Researcher: The target is a Tir chaperone protein (CesT) family protein from Succinivibrio.

Target sequence: MEIHNPKEAFDFILKITGWSPEIGEHGEYLVELDSGVLSFFSPDAVCIIIRQKLNSLPEAEPDISNMCRDIAKLNAGLAKLARCRIVLDGEDVVLEQVLSPIEINESHIDEVFEDFLNDFDYIKGRLENSVSVSPFSAMQYFI

Starting minibinder sequence: PPLTKEQGKRFLQVVLDVMRSYNENRDELTEEERQRTIDFLEEMVDEVDTVDPDELAKKYFGN

The two are predicted to dock like this:
Amino acid sequence: MEIHNPKEAFDFILKITGWSPEIGEHGEYLVELDSGVLSFFSPDAVCIIIRQKLNSLPEAEPDISNMCRDIAKLNAGLAKLARCRIVLDGEDVVLEQVLSPIEINESHIDEVFEDFLNDFDYIKGRLENSVSVSPFSAMQYFI
Amino acid sequence: PPLTKEQGKRFLQVVLDVMRSYNENRDELTEEERQRTIDFLEEMVDEVDTVDPDELAKKYFGN
Repeated sequence: MEIHNPKEAFDFILKITGWSPEIGEHGEYLVELDSGVLSFFSPDAVCIIIRQKLNSLPEAEPDISNMCRDIAKLNAGLAKLARCRIVLDGEDVVLEQVLSPIEINESHIDEVFEDFLNDFDYIKGRLENSVSVSPFSAMQYFI
Repeated sequence: PPLTKEQGKRFLQVVLDVMRSYNENRDELTEEERQRTIDFLEEMVDEVDTVDPDELAKKYFGN
């Protein structure tokens, strides 16, 4: 199957997963998963953005410092993967992946969504547990 | 001392800016330049409670 643009990618992923998305205020697809709400959309009909909330910034100042430290450490590990990143949206800590037109055309979209969800589960688990992060993800860049 | 919420947001924005810059340039970076980014992010972990985020941005981006 050929996928050349975000609309075709979304049609394909919804077909193969059977997800029943809701449409957000800004046109984004919203899918309720056990892990939370998966959001995906195209802001420009060219790129795809995939997002899922990891956590909210805590209210207590020591907890904020700890979360910032954990996020910086996790993003250092993610730098080698170069596919997703942790971002801040207001007070929400969000995992985000942006697909360029080249990546949409060259990638198997189902694998991209699966990798994102696996990355989310890994990062969410690390944020909920004290972090001695294995460089497991870094091993994927050998070759 | 622990960060305020606003200081935490600014710190995270620097981390995001570094990650965005890295992702935009990754195909053009050498292994040493990629390692520089990783080292910088790890340095930020050690300095989260003591650093001015604006100074970290200047250090990385050269402003």

Modeller: Every structure and every effect on binding here comes from computation rather than measurement.

Researcher: What does L3T do, in the binder's opening loop?

Modeller: Predicted affinity is lower than for the starting design, our baseline. Leu3 makes a backbone hydrogen bond to target Ser65. Threonine could keep that bond, so the side chain may matter, but the mutant cannot be placed reliably enough to tell.

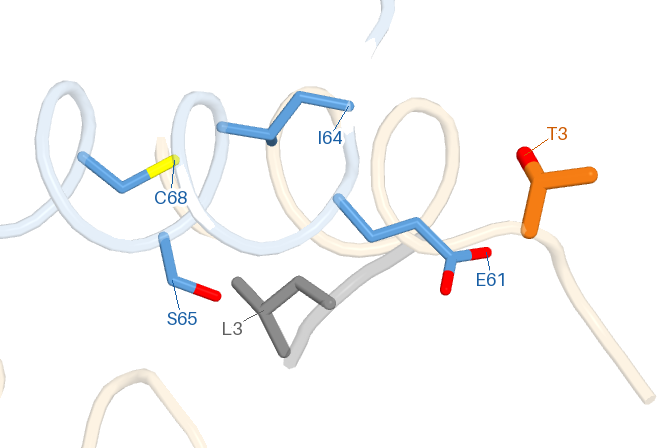
L3T laid onto the baseline pose near target Glu61, Ile64, Ser65 and Cys68, with the old side chain gray, the new one orange and target residues blue. Here and below, any dashes link polar atoms that lie close in one sampled model; the description keeps to bonds found in a majority of the models.

Researcher: And R20K, in the binder's first helix?

Modeller: Predicted affinity is about the same. Arg20 only grazes target Arg85, while lysine packs against it but still pairs two positive charges. The baseline keeps arginine.

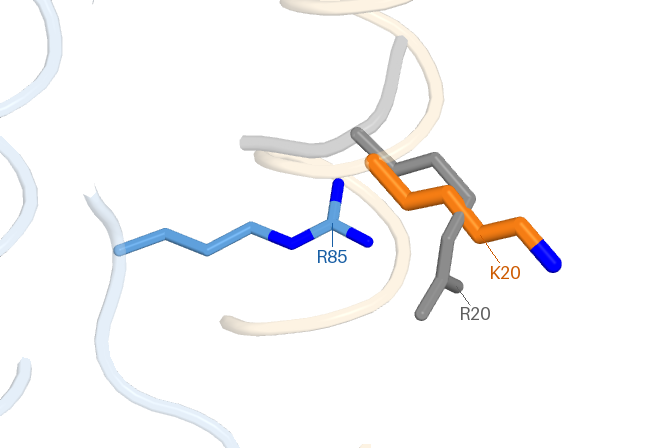
R20K beside target Arg85.

Researcher: What about an aromatic ring in the opening loop, with L3F?

Modeller: It is predicted to impair binding. The mutant's position is uncertain, and so is the backbone bond to target Ser65. With both a smaller polar residue and a larger aromatic one faring worse, leucine's size and shape seem to suit this spot.

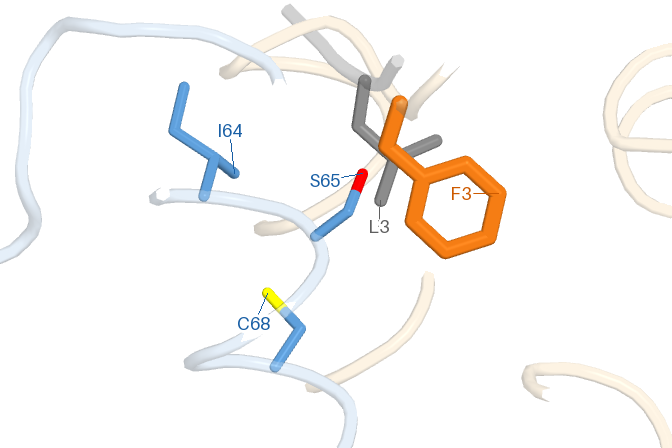
L3F with target Ile64, Ser65 and Cys68.

Researcher: How does V45L fare, in the binder's second helix?

Modeller: The modelled interface deteriorates. Val45 rests against Arg69, Ala72 and Lys73 on a target helix. The longer leucine may crowd that surface, though there is no dependable pose to confirm it.

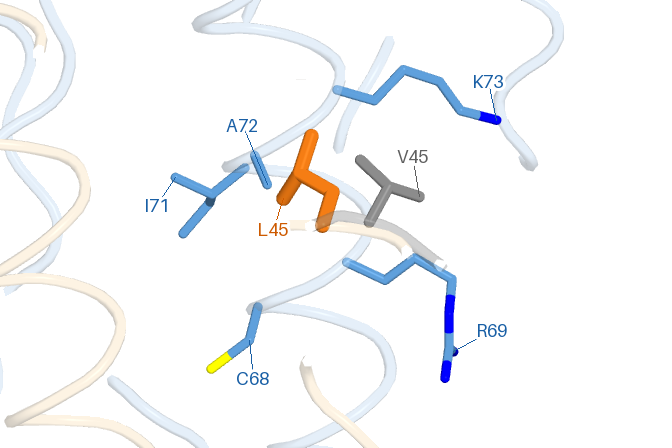
V45L superimposed on the baseline pose, near target Arg69, Ala72 and Lys73.

Researcher: Further along that helix, what does D49Q do?

Modeller: It lowers predicted affinity. Asp49 has a hydrogen bond to target Ser65 and a salt bridge with target Arg69. Glutamine's contacts are uncertain, but a neutral amide cannot form that bridge, which is a plausible cost.

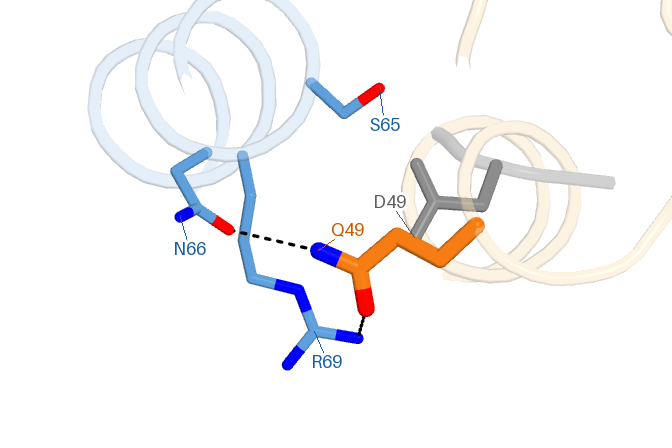
D49Q with target Ser65, Asn66 and Arg69.

Researcher: And L12A, in the first helix?

Modeller: Predicted affinity is far lower. Leu12 nestles against target Cys68 and Ile71, and no convincing arrangement emerges with alanine. A methyl group is probably too short to fill this hydrophobic patch.

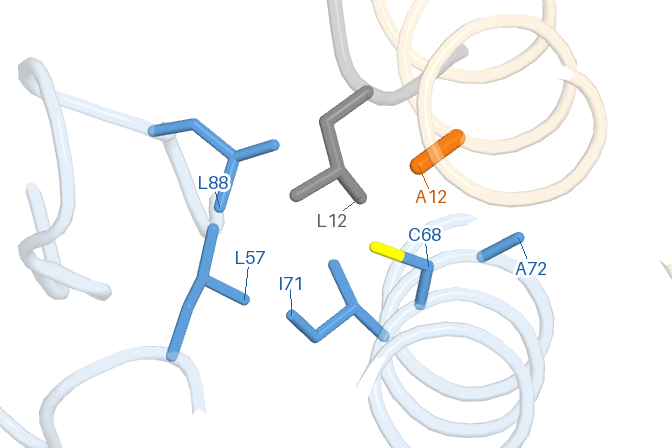
L12A among target Leu57, Cys68, Ile71, Ala72 and Leu88.

Researcher: What happens with the charge reversal R20E?

Modeller: The modelled interface is essentially unchanged. Glutamate might be expected to attract target Arg85, but like arginine it only brushes that residue and forms no salt bridge. Arg20 stays.

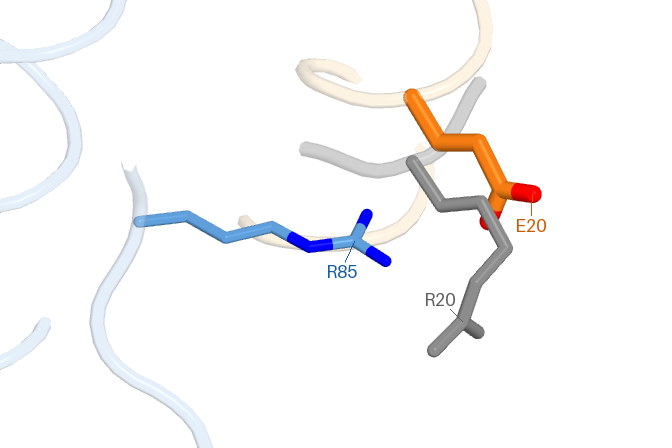
R20E next to target Arg85.

Researcher: What about T4R, in the opening loop?

Modeller: This change is predicted to impair binding. Thr4 has only glancing contact with target Glu61 and Ile64, and the mutant's placement is unreliable, so the contacts do not explain the loss.

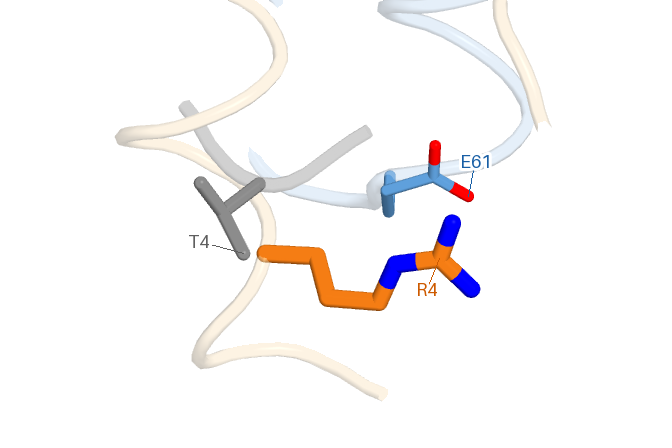
T4R near target Glu61.

Researcher: And a hydrophobic side chain in the second helix, D49L?

Modeller: Predicted affinity is lower. The pose is unresolved, but leucine's side chain can neither hydrogen-bond to target Ser65 nor pair with target Arg69. Together with D49Q, this suggests the carboxylate is useful. The starting design remains the baseline.

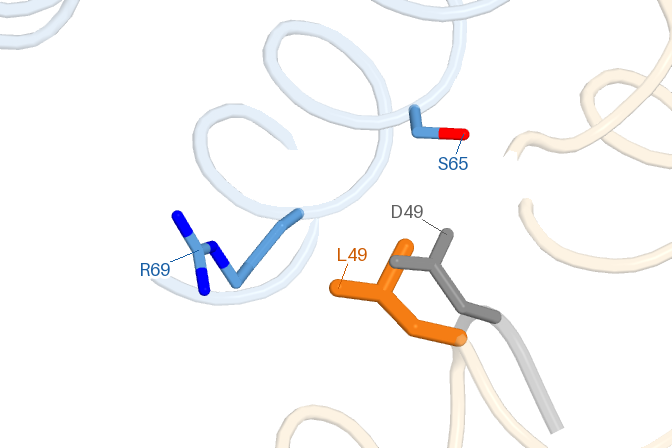
D49L with target Ser65 and Arg69.

Researcher: What does R26Y do, late in the first helix?

Modeller: It is predicted to improve binding greatly, and becomes the baseline. Arg26 lies against Ala82 in a target loop and hydrogen-bonds to its backbone. Tyrosine keeps the packing without the bond. Meanwhile, binder Met19 gains contact with target Arg85, and binder Leu16 loses target Leu88. A neutral ring may suit this loop better than a positive charge, given target Arg83 and Arg85 nearby.

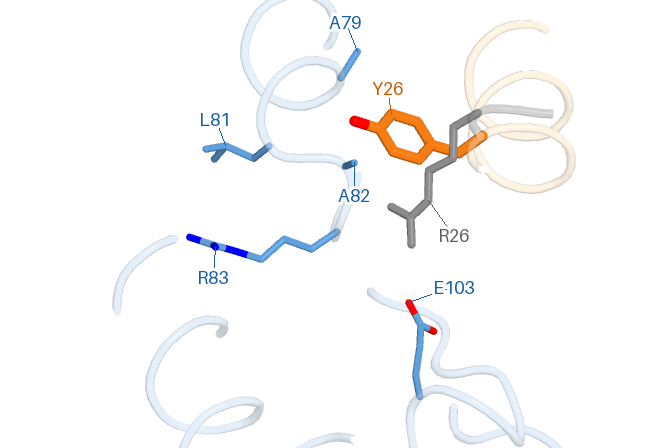
R26Y with target Ala79, Leu81, Ala82 and Arg83.

Researcher: On that baseline, how does L16G fare, midway along the first helix?

Modeller: Predicted affinity is much higher, and the change is carried forward. Leu16 presses on Val87 in a target strand. Glycine hardly reaches it, and binder Arg20 now packs there. Glycine usually destabilizes a helix, but removing bulk here may let the helix settle better against the strand.

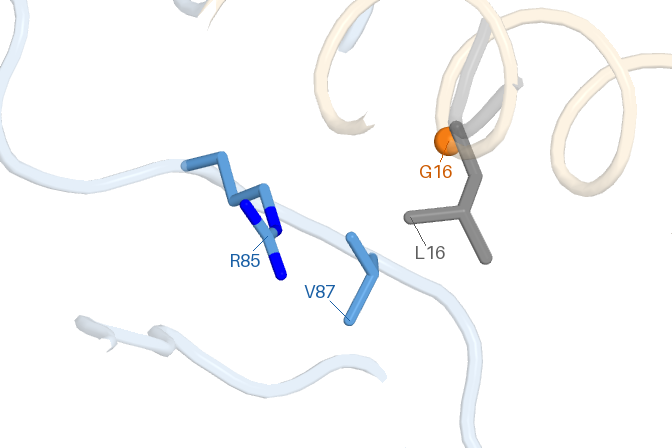
L16G facing target Arg85 and Val87.

Researcher: What about K9E, earlier in that helix?

Modeller: Predicted affinity holds about level, so Lys9 stays. Glutamate loses the salt bridge with target Glu91 but still lies against target Leu57 and Leu88. Binder Lys5 also loses packing with target Leu57 and Glu59. The Lys9 bridge therefore looks dispensable.

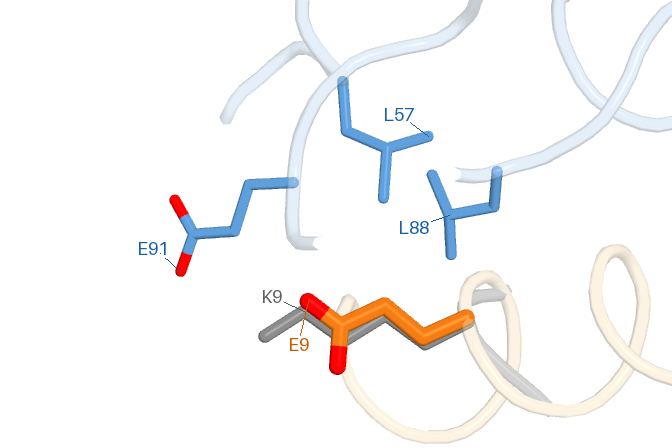
K9E with target Leu57, Leu88 and Glu91.

Researcher: And T4N, in the opening loop?

Modeller: It makes little difference to the modelled interface. Asparagine rests on target Glu61, which threonine only skims, but the closer contact brings no evident benefit and is not kept.

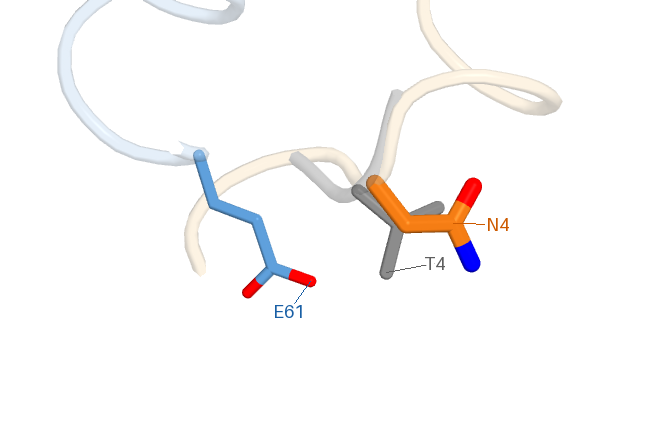
T4N beside target Glu61.

Researcher: What does K5R do, at the start of the first helix?

Modeller: Predicted binding is much the same. Both residues form salt bridges with target Glu59 and Glu91 and touch target Leu57 and Ile64. Arginine adds hydrogen bonds to the backbone of target Leu57 and Pro58, yet lysine apparently suffices, and it stays.

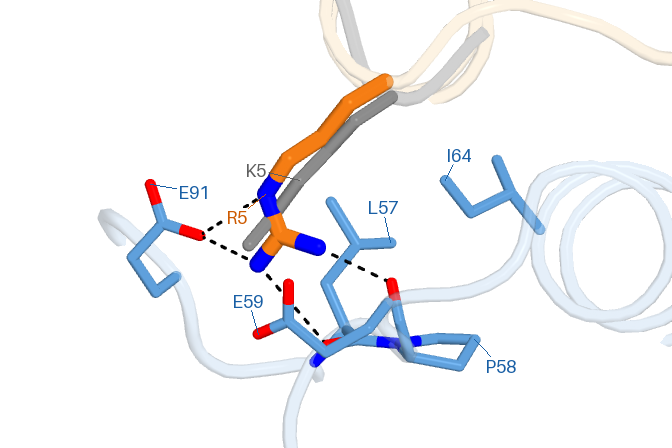
K5R among target Leu57, Pro58, Glu59, Ile64 and Glu91.

Researcher: How about V45A, in the second helix?

Modeller: The modelled interface improves, making this mutant the baseline. Alanine keeps valine's contacts with target Arg69, Ala72 and Lys73, and binder Val15 gains contact with that Ala72. Binder Asp49 loses its hydrogen bond to target Ser65, and binder Lys5 its packing with target Glu59. Considering V45L too, a smaller side chain probably lets the helices fit more snugly.

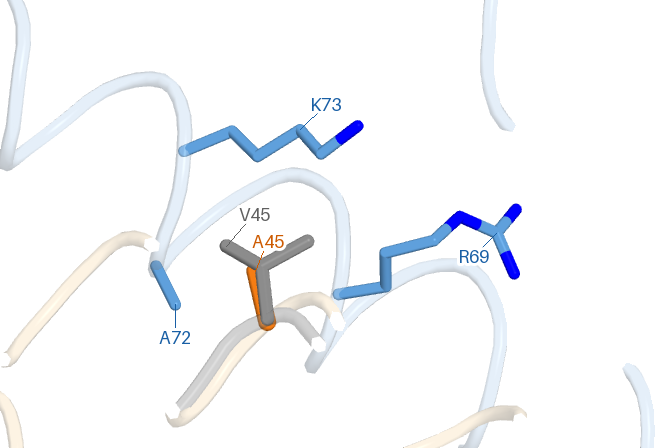
V45A against target Arg69, Ala72 and Lys73.

Researcher: And A45D, beside those positive target residues?

Modeller: Predicted affinity is lower, so Ala45 stays. Aspartate gains a salt bridge with target Lys73 and a backbone hydrogen bond to target Arg69. Binder Met44 reaches target Ala72, and binder Asp49 regains its bond to target Ser65. However, binder positions 11, 15 and 45 all lose their packing on Ala72, and Val15 also loses target Asn75. The disturbed packing seems to outweigh the polar gains.

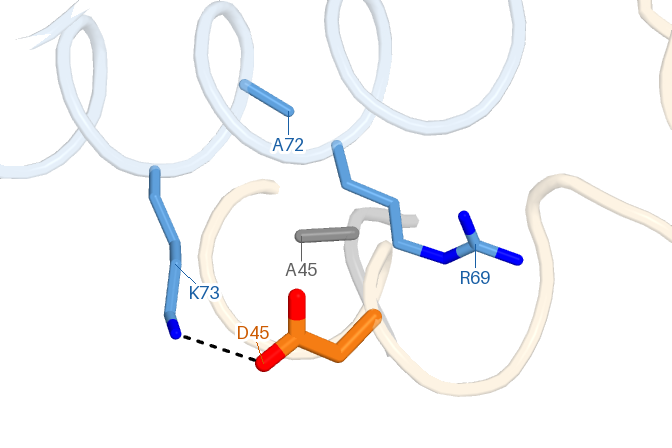
A45D with target Arg69, Ala72 and Lys73.

Researcher: What does N23F do, in the first helix?

Modeller: Predicted affinity scarcely moves. Asn23 lightly touches the target from Ala82 through Arg85, whereas phenylalanine packs along that stretch. Binder Arg20 gains a salt bridge with target Glu96 but also nears the positive target Arg51, so gains and costs may cancel. The change is not kept.

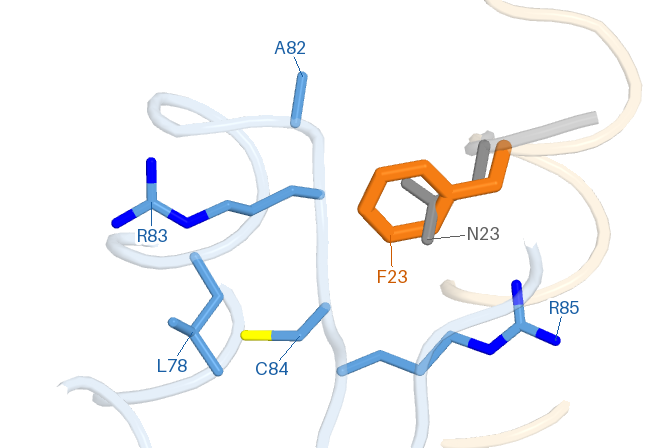
N23F alongside target Ala82, Arg83, Cys84 and Arg85.

Researcher: And V48P, late in the second helix?

Modeller: The modelled interface is about as good as before, and Val48 stays. Valine contacts target Ser65, Cys68 and Arg69, while proline keeps only Arg69. Binder Asp49 trades its Arg69 salt bridge for a hydrogen bond to Ser65, and binder Val15 loses target Ala72. The contacts do not show why these losses are tolerated.

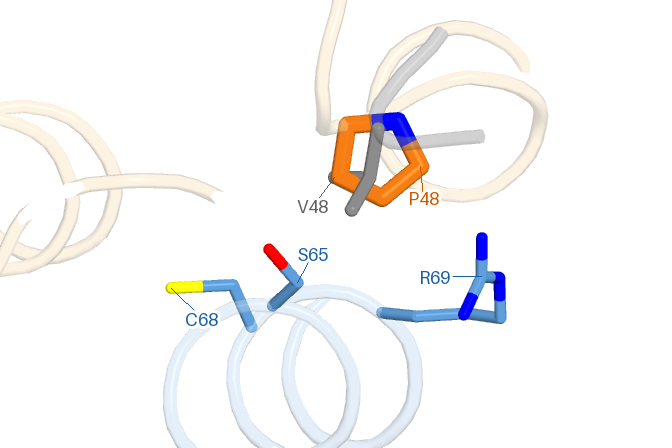
V48P near target Ser65, Cys68 and Arg69.

Researcher: What about N23Y, in the first helix?

Modeller: There is no clear shift in predicted affinity, so Asn23 stays. Tyrosine packs along target Ala82 through Arg85 and hydrogen-bonds to the backbone of target Leu78, Arg83 and Cys84. Those bonds may only repay the cost of stripping water from the polar groups.

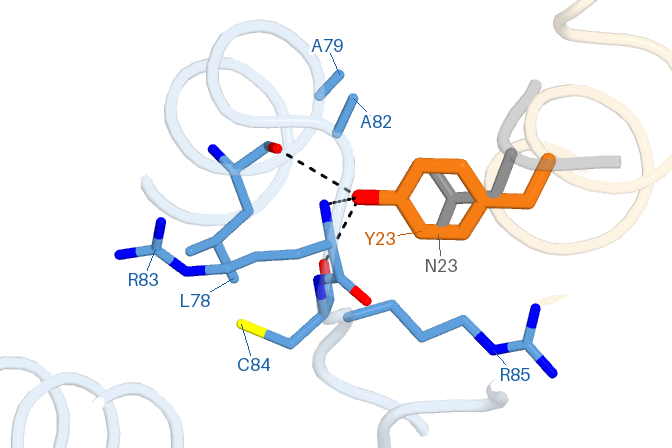
N23Y with target Leu78, Ala82, Arg83, Cys84 and Arg85.

Researcher: Which design ranks best overall?

Modeller: The one carrying R26Y, L16G and V45A. Its predicted affinity is far higher than the starting design's, and its interface is modelled with confidence.

Final sequence: PPLTKEQGKRFLQVVGDVMRSYNENYDELTEEERQRTIDFLEEMADEVDTVDPDELAKKYFGN

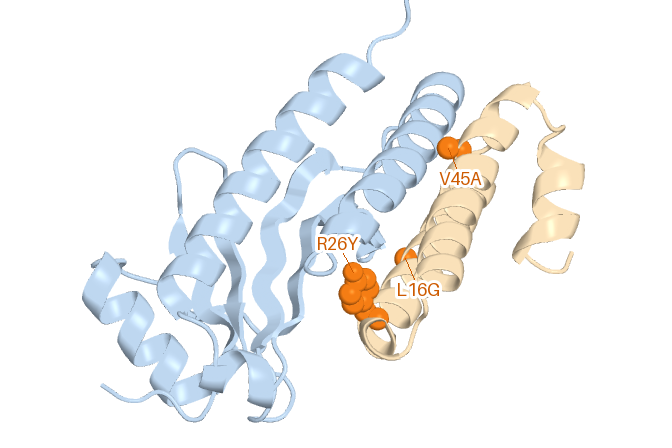
The whole final complex, with the target pale blue, the binder pale orange and side chains that differ from the start as orange spheres.

Researcher: So what does this target want from a binder?

Modeller: The predictions favor a hydrophobic center, with binder Leu12 against target Cys68, Ile71 and Leu88. Binder Phe11, Val15, Met19, Tyr22, Ile38 and Leu41 also line the target helix, though no mutant tests them. Nearby, small residues are favored: glycine over leucine at binder position 16, facing target Val87, and alanine at 45, facing target Ala72. At the edges, the preferred binder residues are Tyr26 on target Ala82, Leu3 by target Ser65 and Cys68, and a negative Asp49 within reach of target Ser65 and Arg69.

The predictions argue against shrinking binder Leu12 to alanine, neutralizing Asp49, or placing leucine or aspartate at 45, threonine or phenylalanine at 3, or arginine at 4. Binder positions 5, 9, 20, 23 and 48 tolerate the changes tried, without clear gain. Overall, a close fit appears to do more for predicted affinity than extra hydrogen bonds or salt bridges.